Designing an antibody against a MADS-box protein

A surface that mixes oily and charged side chains poses a chemical problem: a binder must shield the oily groups from water without leaving the charged ones buried and unpaired. The target here, a MADS-box domain-containing protein from seed plants, offered such a surface across a helix, strands and loops. Nothing was tested at the bench, and all structures and binding effects came from a model.

Target sequence: MGRGKIEIKRIEDRTNRQVTFSKRRTGLLKKAHELSILCDAQLGLIVFSSSGKMYEYSNPPSRSVFLPFTSTH

Starting antibody Fv: VH: EVQLQESGPSLVKPSQTLSLTCSVTGDSINSKGLSWIRKFPGNKLEYMGYITPGGITGYHPSLKSRISITRDTSKNQHYLQLSSVTTEDTATYYCANLLLVYWGEGTLVTVSA VL: DIVLTQSPATLSVTPGDSVSLSCRASQSVYIILHWYQQKSHESPRLLIKYASTLESGIPSRFSGSGSGTDFTLSINSVETEDFGMYFCQQSYTTLQTFGGGTKLEIK

The predicted pose of the binder on its target:
């Protein structure tokens, strides 16, 4: 049986949406950390929840990862 | 399975350079980056430093003037050099992958006159 | 430097007991905190990664919890093979650090 195409749909259930966000945000953080360690990557990760809560990770841990974006505006 | 093995002298005199080799083997994972860790008498672990797949190194600040981590990618080997050793450098030395999942068996290095 | 403080230093228990080991970080490491076991004459063995993710091949009696600065390793029904040293480790910063360890010993 071959792998079917996955349609990306909004999760309509509020509780399921909150649980999925938490799980996927944690997985994204793990991947970002692995990328920074294994591949010599400099990166910044910023995630805002639907309620506006900010989650971040960067390597290097200084604001210099984000300064080019702020300084060009 | 990834296998790591430390090798080198078990006895080094004060003021000399400690030199260790880590040999990496295995079919499932071929790590090009590596970490060095040591365990002192009394069970204190210290992360000494790393070398990434791209050749970027990072060292513990207390060791920065004395440590060198290098590699030979054609031999799948990594090297630790620690210069000007004292008896306080007596420890079991481990190599491990960058995520510290796979560890070598460790080799005890004693610094003594 | 991120200092990891483990407590207690020693835990004496009987096989079958359930125990919890604490690790406190001097500043937030989010979930980038890992747990290792080291028995006499062996290399460290990764048990838990990213605070709560069980490493492949590790018995389910081991679990981890916490985030930020306070972390716990739990062992449900300690077995005789579990005695040894337990270390927490953070890799949130490139200067990775280890806790001082907790010795789990037979009572």

Numbering is sequential along each chain, not by an antibody convention. Binder residues are marked heavy or light, and all others belong to the target. The starting antibody, which was the first lead, could not be placed reliably on the target.

The first design carried light Y50E in CDR-L2, where the tyrosine had no assignable contacts. The swap left the antibody a weaker predicted binder. Its placement stayed uncertain, so no contact explained the loss.

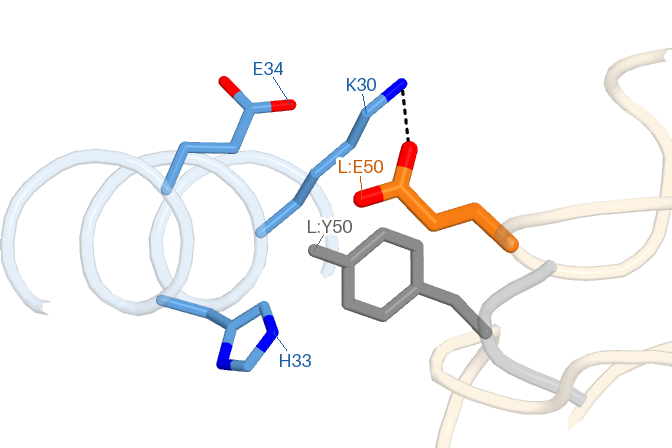
Light Y50E with target Lys30, His33 and Glu34, showing the old side chain in gray, the new in orange and the target's residues in blue. Throughout, dashed lines are the polar contacts of just the one model drawn; the text goes by what most predictions agree on, which may be fewer bonds.

Heavy I56L changed a CDR-H2 isoleucine that also had no known partner. Relative to the current lead, it made an about equivalent binder in the model. The leucine, an isomer of the old residue, formed no lasting contact, and the swap was not kept.

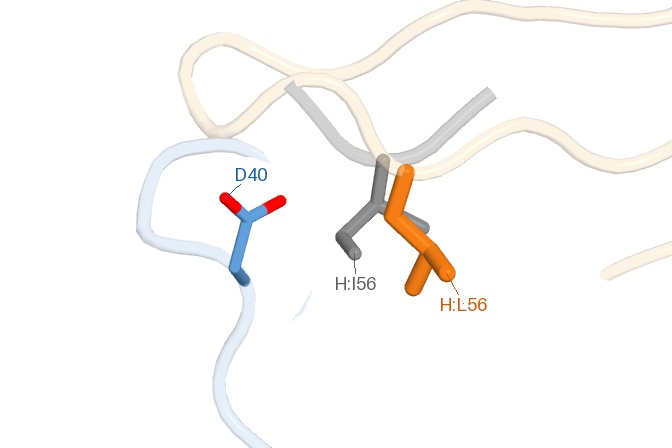
Heavy I56L with target Asp40.

Heavy I56F + heavy L98V enlarged one side chain in CDR-H2 and shortened another in CDR-H3, neither with established contacts. As a result, predicted affinity decreased. The complex remained too ill-defined to say why.

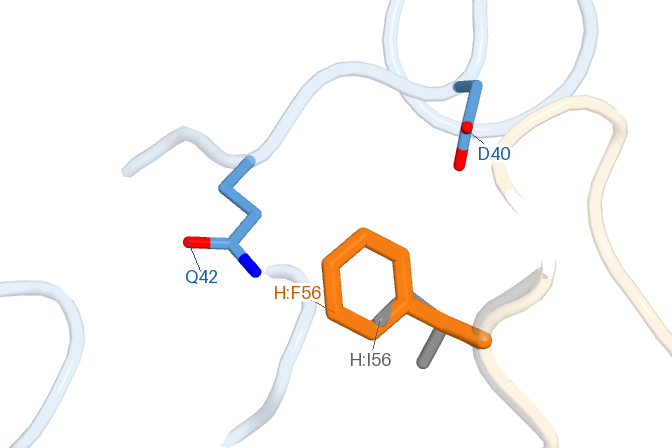
Heavy I56F with target Asp40 and Gln42, the old binder superimposed on the new pose.

Consider heavy T52M + light I31V + light T94H, spread over CDR-H2, L1 and L3 at positions with no settled partners. Computed affinity was neither clearly raised nor lowered. No dependable binding arrangement emerged, and the lead stood.

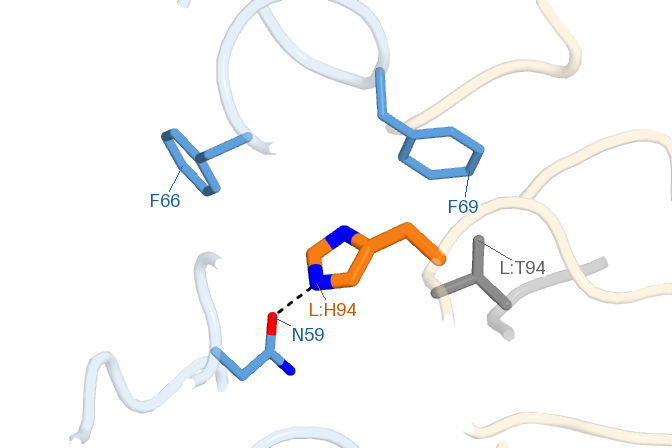
Light T94H with target Asn59, Phe66 and Phe69.

Heavy L98F + light Y92N altered both third loops, whose contacts were still unknown. Against the target, this variant was predicted to perform worse than the current lead. Its position was again unresolved, leaving the cause open.

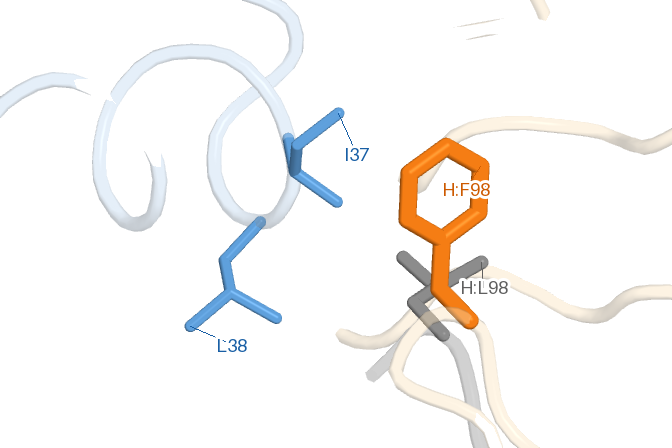
Heavy L98F with target Ile37 and Leu38.

Light Y50D returned to the unplaced CDR-L2 tyrosine. With this swap made, the current lead was expected to be the better binder. There were no trustworthy contacts to read, but both acids had now fared worse, suggesting that the position preferred an aromatic ring or disliked negative charge.

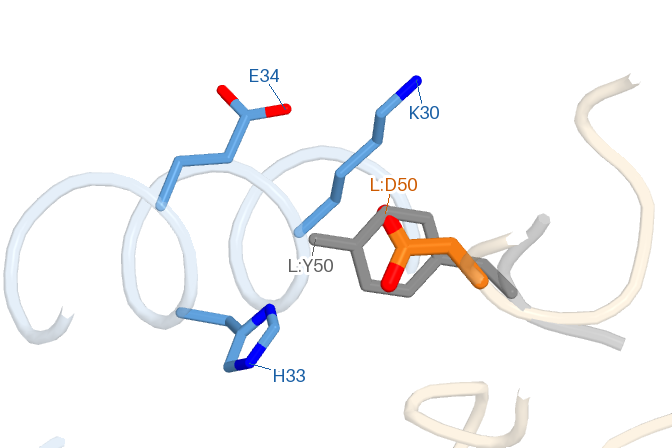
Light Y50D with target Lys30, His33 and Glu34.

Light Y30L replaced a CDR-L1 tyrosine with no identifiable partner. It left the antibody a far stronger predicted binder and became the current lead. The complex now took a definite shape, with light Leu30 against target Leu29 and Tyr57. A smaller, wholly nonpolar side chain probably fitted this hydrophobic patch better, letting the other loops settle.

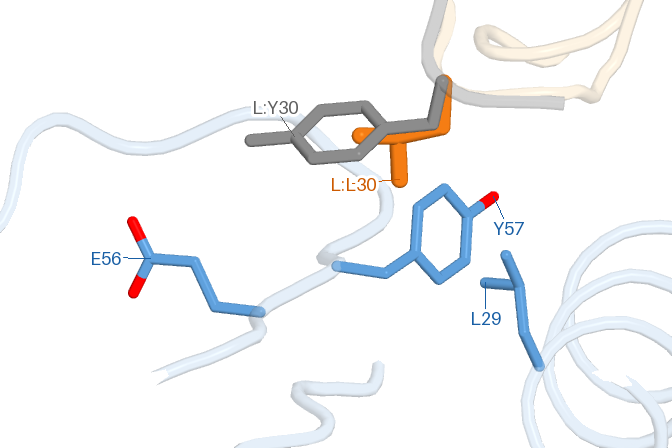
Light Y30L with target Leu29, Glu56 and Tyr57.

Next came heavy L98F + light T93S. The leucine had rested on target Ile37 and Leu38, while the threonine grazed Ile37, Asn59 and Pro61. Relative to the current lead, the pair made a far poorer binder in the model. The defined arrangement vanished. Phenylalanine may have been too bulky, as both designs containing it fared worse, but it was never tried alone.

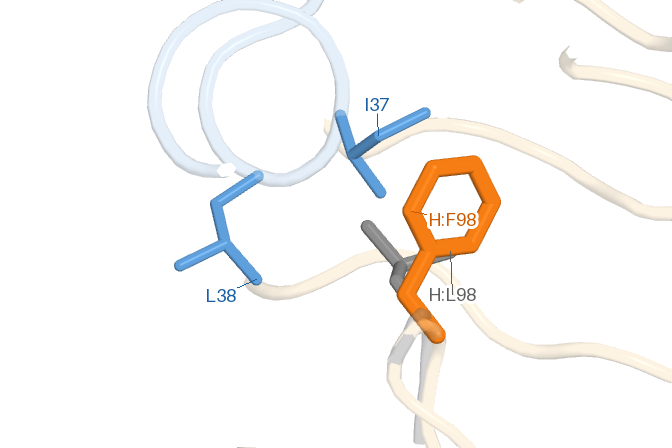
Heavy L98F with target Ile37 and Leu38.

Heavy T52S + light V29I changed a threonine lying against target Asp40 and a CDR-L1 valine with no persistent contact. Predicted affinity increased, and this design became the current lead. Heavy Ser52 hydrogen-bonded to Asp40, while light Ile29 still had no regular partner. Packing was lost between heavy Ile56 and Asp40 and between heavy Leu98 and Leu38. The new bond plausibly outweighed those losses, although an indirect effect of light Ile29 could not be excluded.

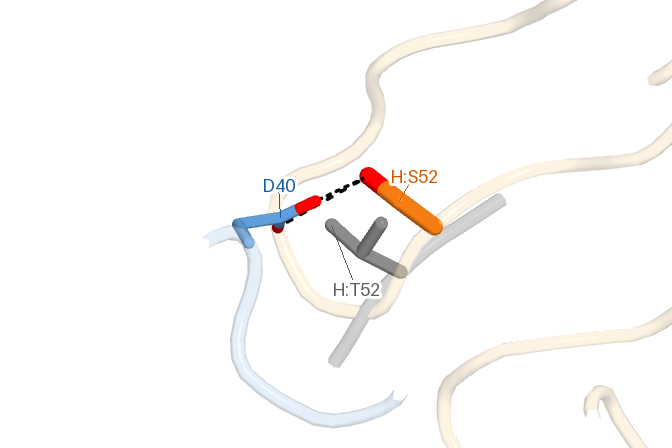
Heavy T52S with target Asp40.

Consider heavy S52W + light Y92H. The serine had bonded to Asp40, and the tyrosine had lain against target Tyr57 while hydrogen-bonding to it through the backbone. Computed affinity was lowered. Light His92 kept both interactions. Heavy Trp52 bonded to the Ile37 backbone and pressed on Cys39 and Asp40, and heavy Ile56 and Leu98 regained their lost packing. However, Asp40 lost its hydrogen bonds from heavy positions 52 and 54, and extra packing may have been poor compensation.

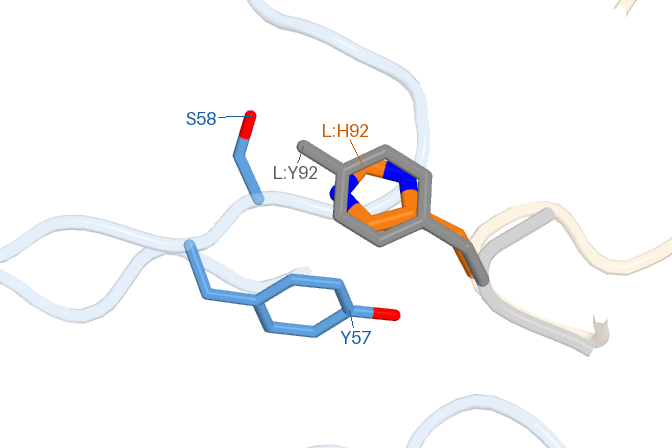
Light Y92H with target Tyr57 and Ser58.

In light Y50W + light S91D, both original residues had hydrogen-bonded to target His33, and the tyrosine also covered Lys30 and His33. This variant was predicted to perform worse than the current lead. Light Asp91 kept the serine's bonds, whereas light Trp50 retained only the packing. The bonds from light Thr53 to Lys30 and from the light Tyr92 backbone to Tyr57 also disappeared. Tyrosine's combination of ring and hydroxyl may have mattered, consistent with the earlier acids, though light Asp91 could have shared responsibility.

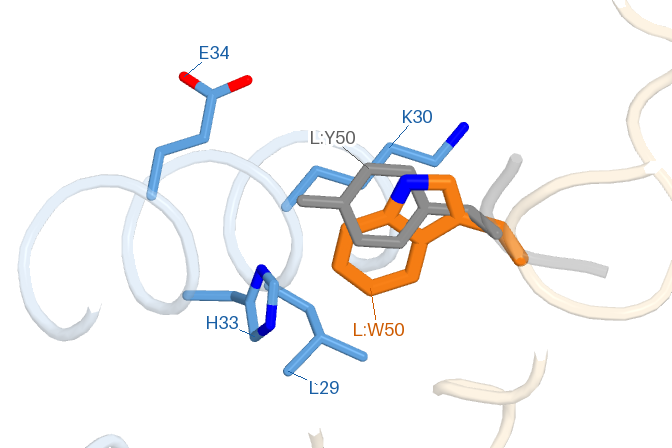
Light Y50W with target Leu29, Lys30, His33 and Glu34.

Heavy S52G + heavy G54P changed two residues that hydrogen-bonded to Asp40, the glycine through its backbone. The current lead was expected to remain the better binder. Neither new residue held onto the target, and light Thr94 slipped off Ile37, although heavy Tyr50 gained a bond to Asp40 and heavy Leu98 reached Leu38. Glycine lacks a hydroxyl and proline a backbone NH, so the loss of donors was a likely cause.

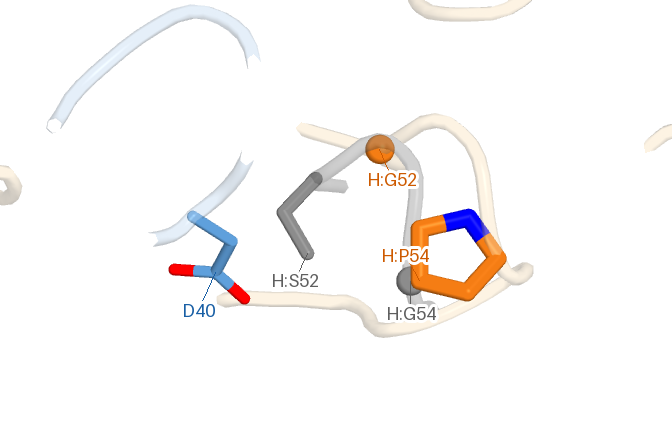
Heavy S52G + heavy G54P with target Asp40.

Light T94N replaced a threonine that leaned on Ile37 and hydrogen-bonded to Asn59. It left the antibody about as good a predicted binder, and the lead was unchanged. Asparagine kept the bond but not the packing, while heavy Ile56 met Asp40 and heavy Leu98 met Leu38. The polar link seemed the more important job of this position.

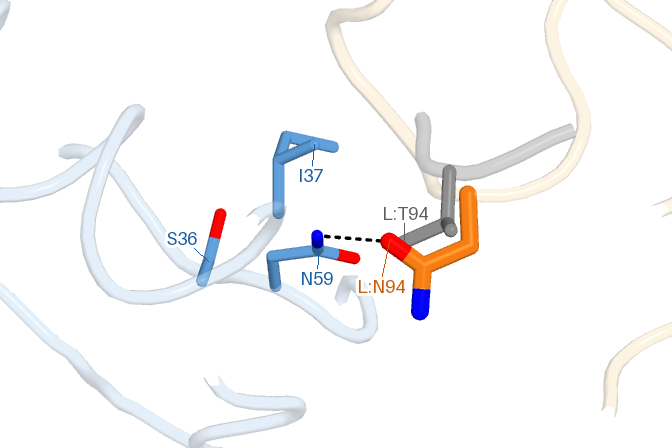
Light T94N with target Ser36, Ile37 and Asn59.

Light I31T + light T94L changed that same threonine and an isoleucine that sat against Leu29 and Lys30. Relative to the current lead, they made a far poorer binder in the model. Light Thr31 only brushed Thr26 and Leu29, and light Leu94 touched Asn59 without bonding. Light Ile32 gained contact with Leu29, but the light Thr53 bond to Lys30 and the light Tyr92 bond to Tyr57 were lost, and light Lys49 approached the like-charged Lys30. Each swap plausibly mismatched the polarity of its surroundings, though their effects could not be separated.

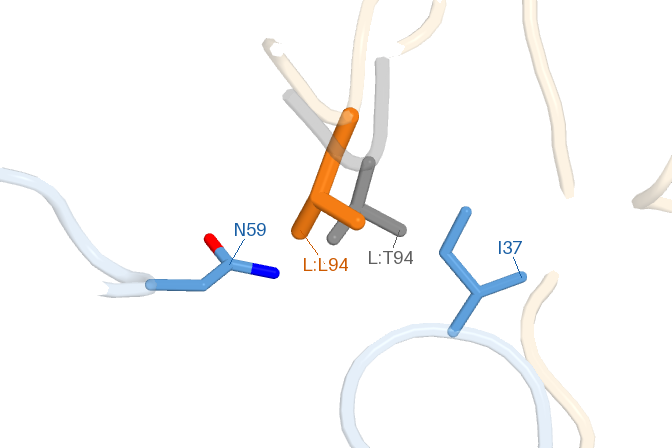
Light T94L with target Ile37 and Asn59.

Heavy P53V + heavy G54T + heavy I56R reworked CDR-H2. The proline had skimmed Ile37, Leu38 and Asp40, the glycine backbone had bonded to Asp40, and the isoleucine had scarcely reached it. Predicted affinity increased, and the design became the current lead. Heavy Val53 nestled against Leu38 and Cys39, heavy Thr54 bonded to and packed against Asp40, and heavy Arg56 formed a salt bridge with it. Heavy Ser52 also gained packing there. Surrounding the carboxylate with donors and a positive charge probably helped, but no single swap could claim the gain.

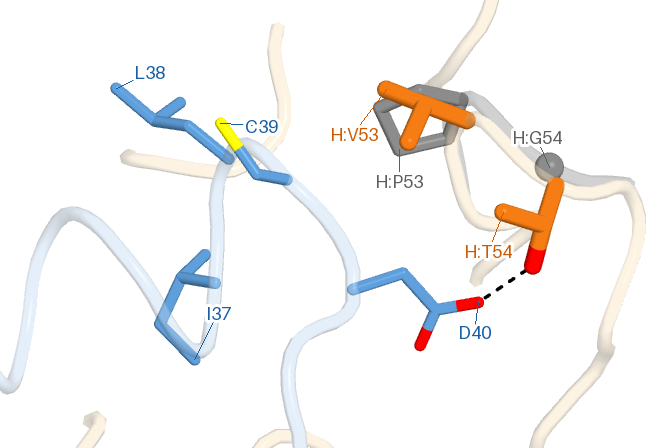
Heavy P53V + heavy G54T with target Ile37, Leu38, Cys39 and Asp40.

This was the best design overall, carrying light V29I + light Y30L + heavy T52S + heavy P53V + heavy G54T + heavy I56R. It was predicted to bind far better than the start, with moderate confidence in its interface.

Final sequence: VH: EVQLQESGPSLVKPSQTLSLTCSVTGDSINSKGLSWIRKFPGNKLEYMGYISVTGRTGYHPSLKSRISITRDTSKNQHYLQLSSVTTEDTATYYCANLLLVYWGEGTLVTVSA VL: DIVLTQSPATLSVTPGDSVSLSCRASQSILIILHWYQQKSHESPRLLIKYASTLESGIPSRFSGSGSGTDFTLSINSVETEDFGMYFCQQSYTTLQTFGGGTKLEIK

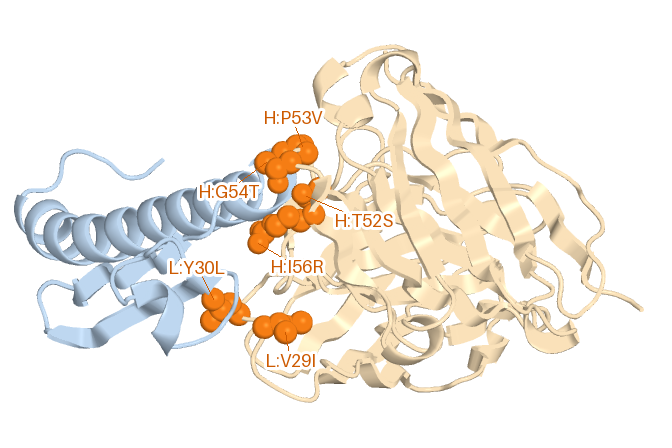
The whole final complex, with the target in pale blue, the binder in pale orange and side chains that differ from the start as orange spheres.

For this target, the predictions favored aliphatic side chains on the hydrophobic patches: light Leu30 against Leu29 and Tyr57, light Ile31 against Leu29, and heavy Val53, Leu98 and Leu99 over the stretch from Ile37 to Cys39. At Asp40 they favored small hydroxyl residues at heavy 52 and 54, with arginine at heavy 56. His33 was served by light Tyr50 and Ser91, Lys30 by light Thr53, Tyr57 also by light Tyr92, and Asn59 by threonine or asparagine at light 94. The clearest thing to avoid was an acid at light 50. Evidence from combined swaps also argued against phenylalanine at heavy 98, removing the donors around Asp40, and making light 31 polar while making light 94 nonpolar.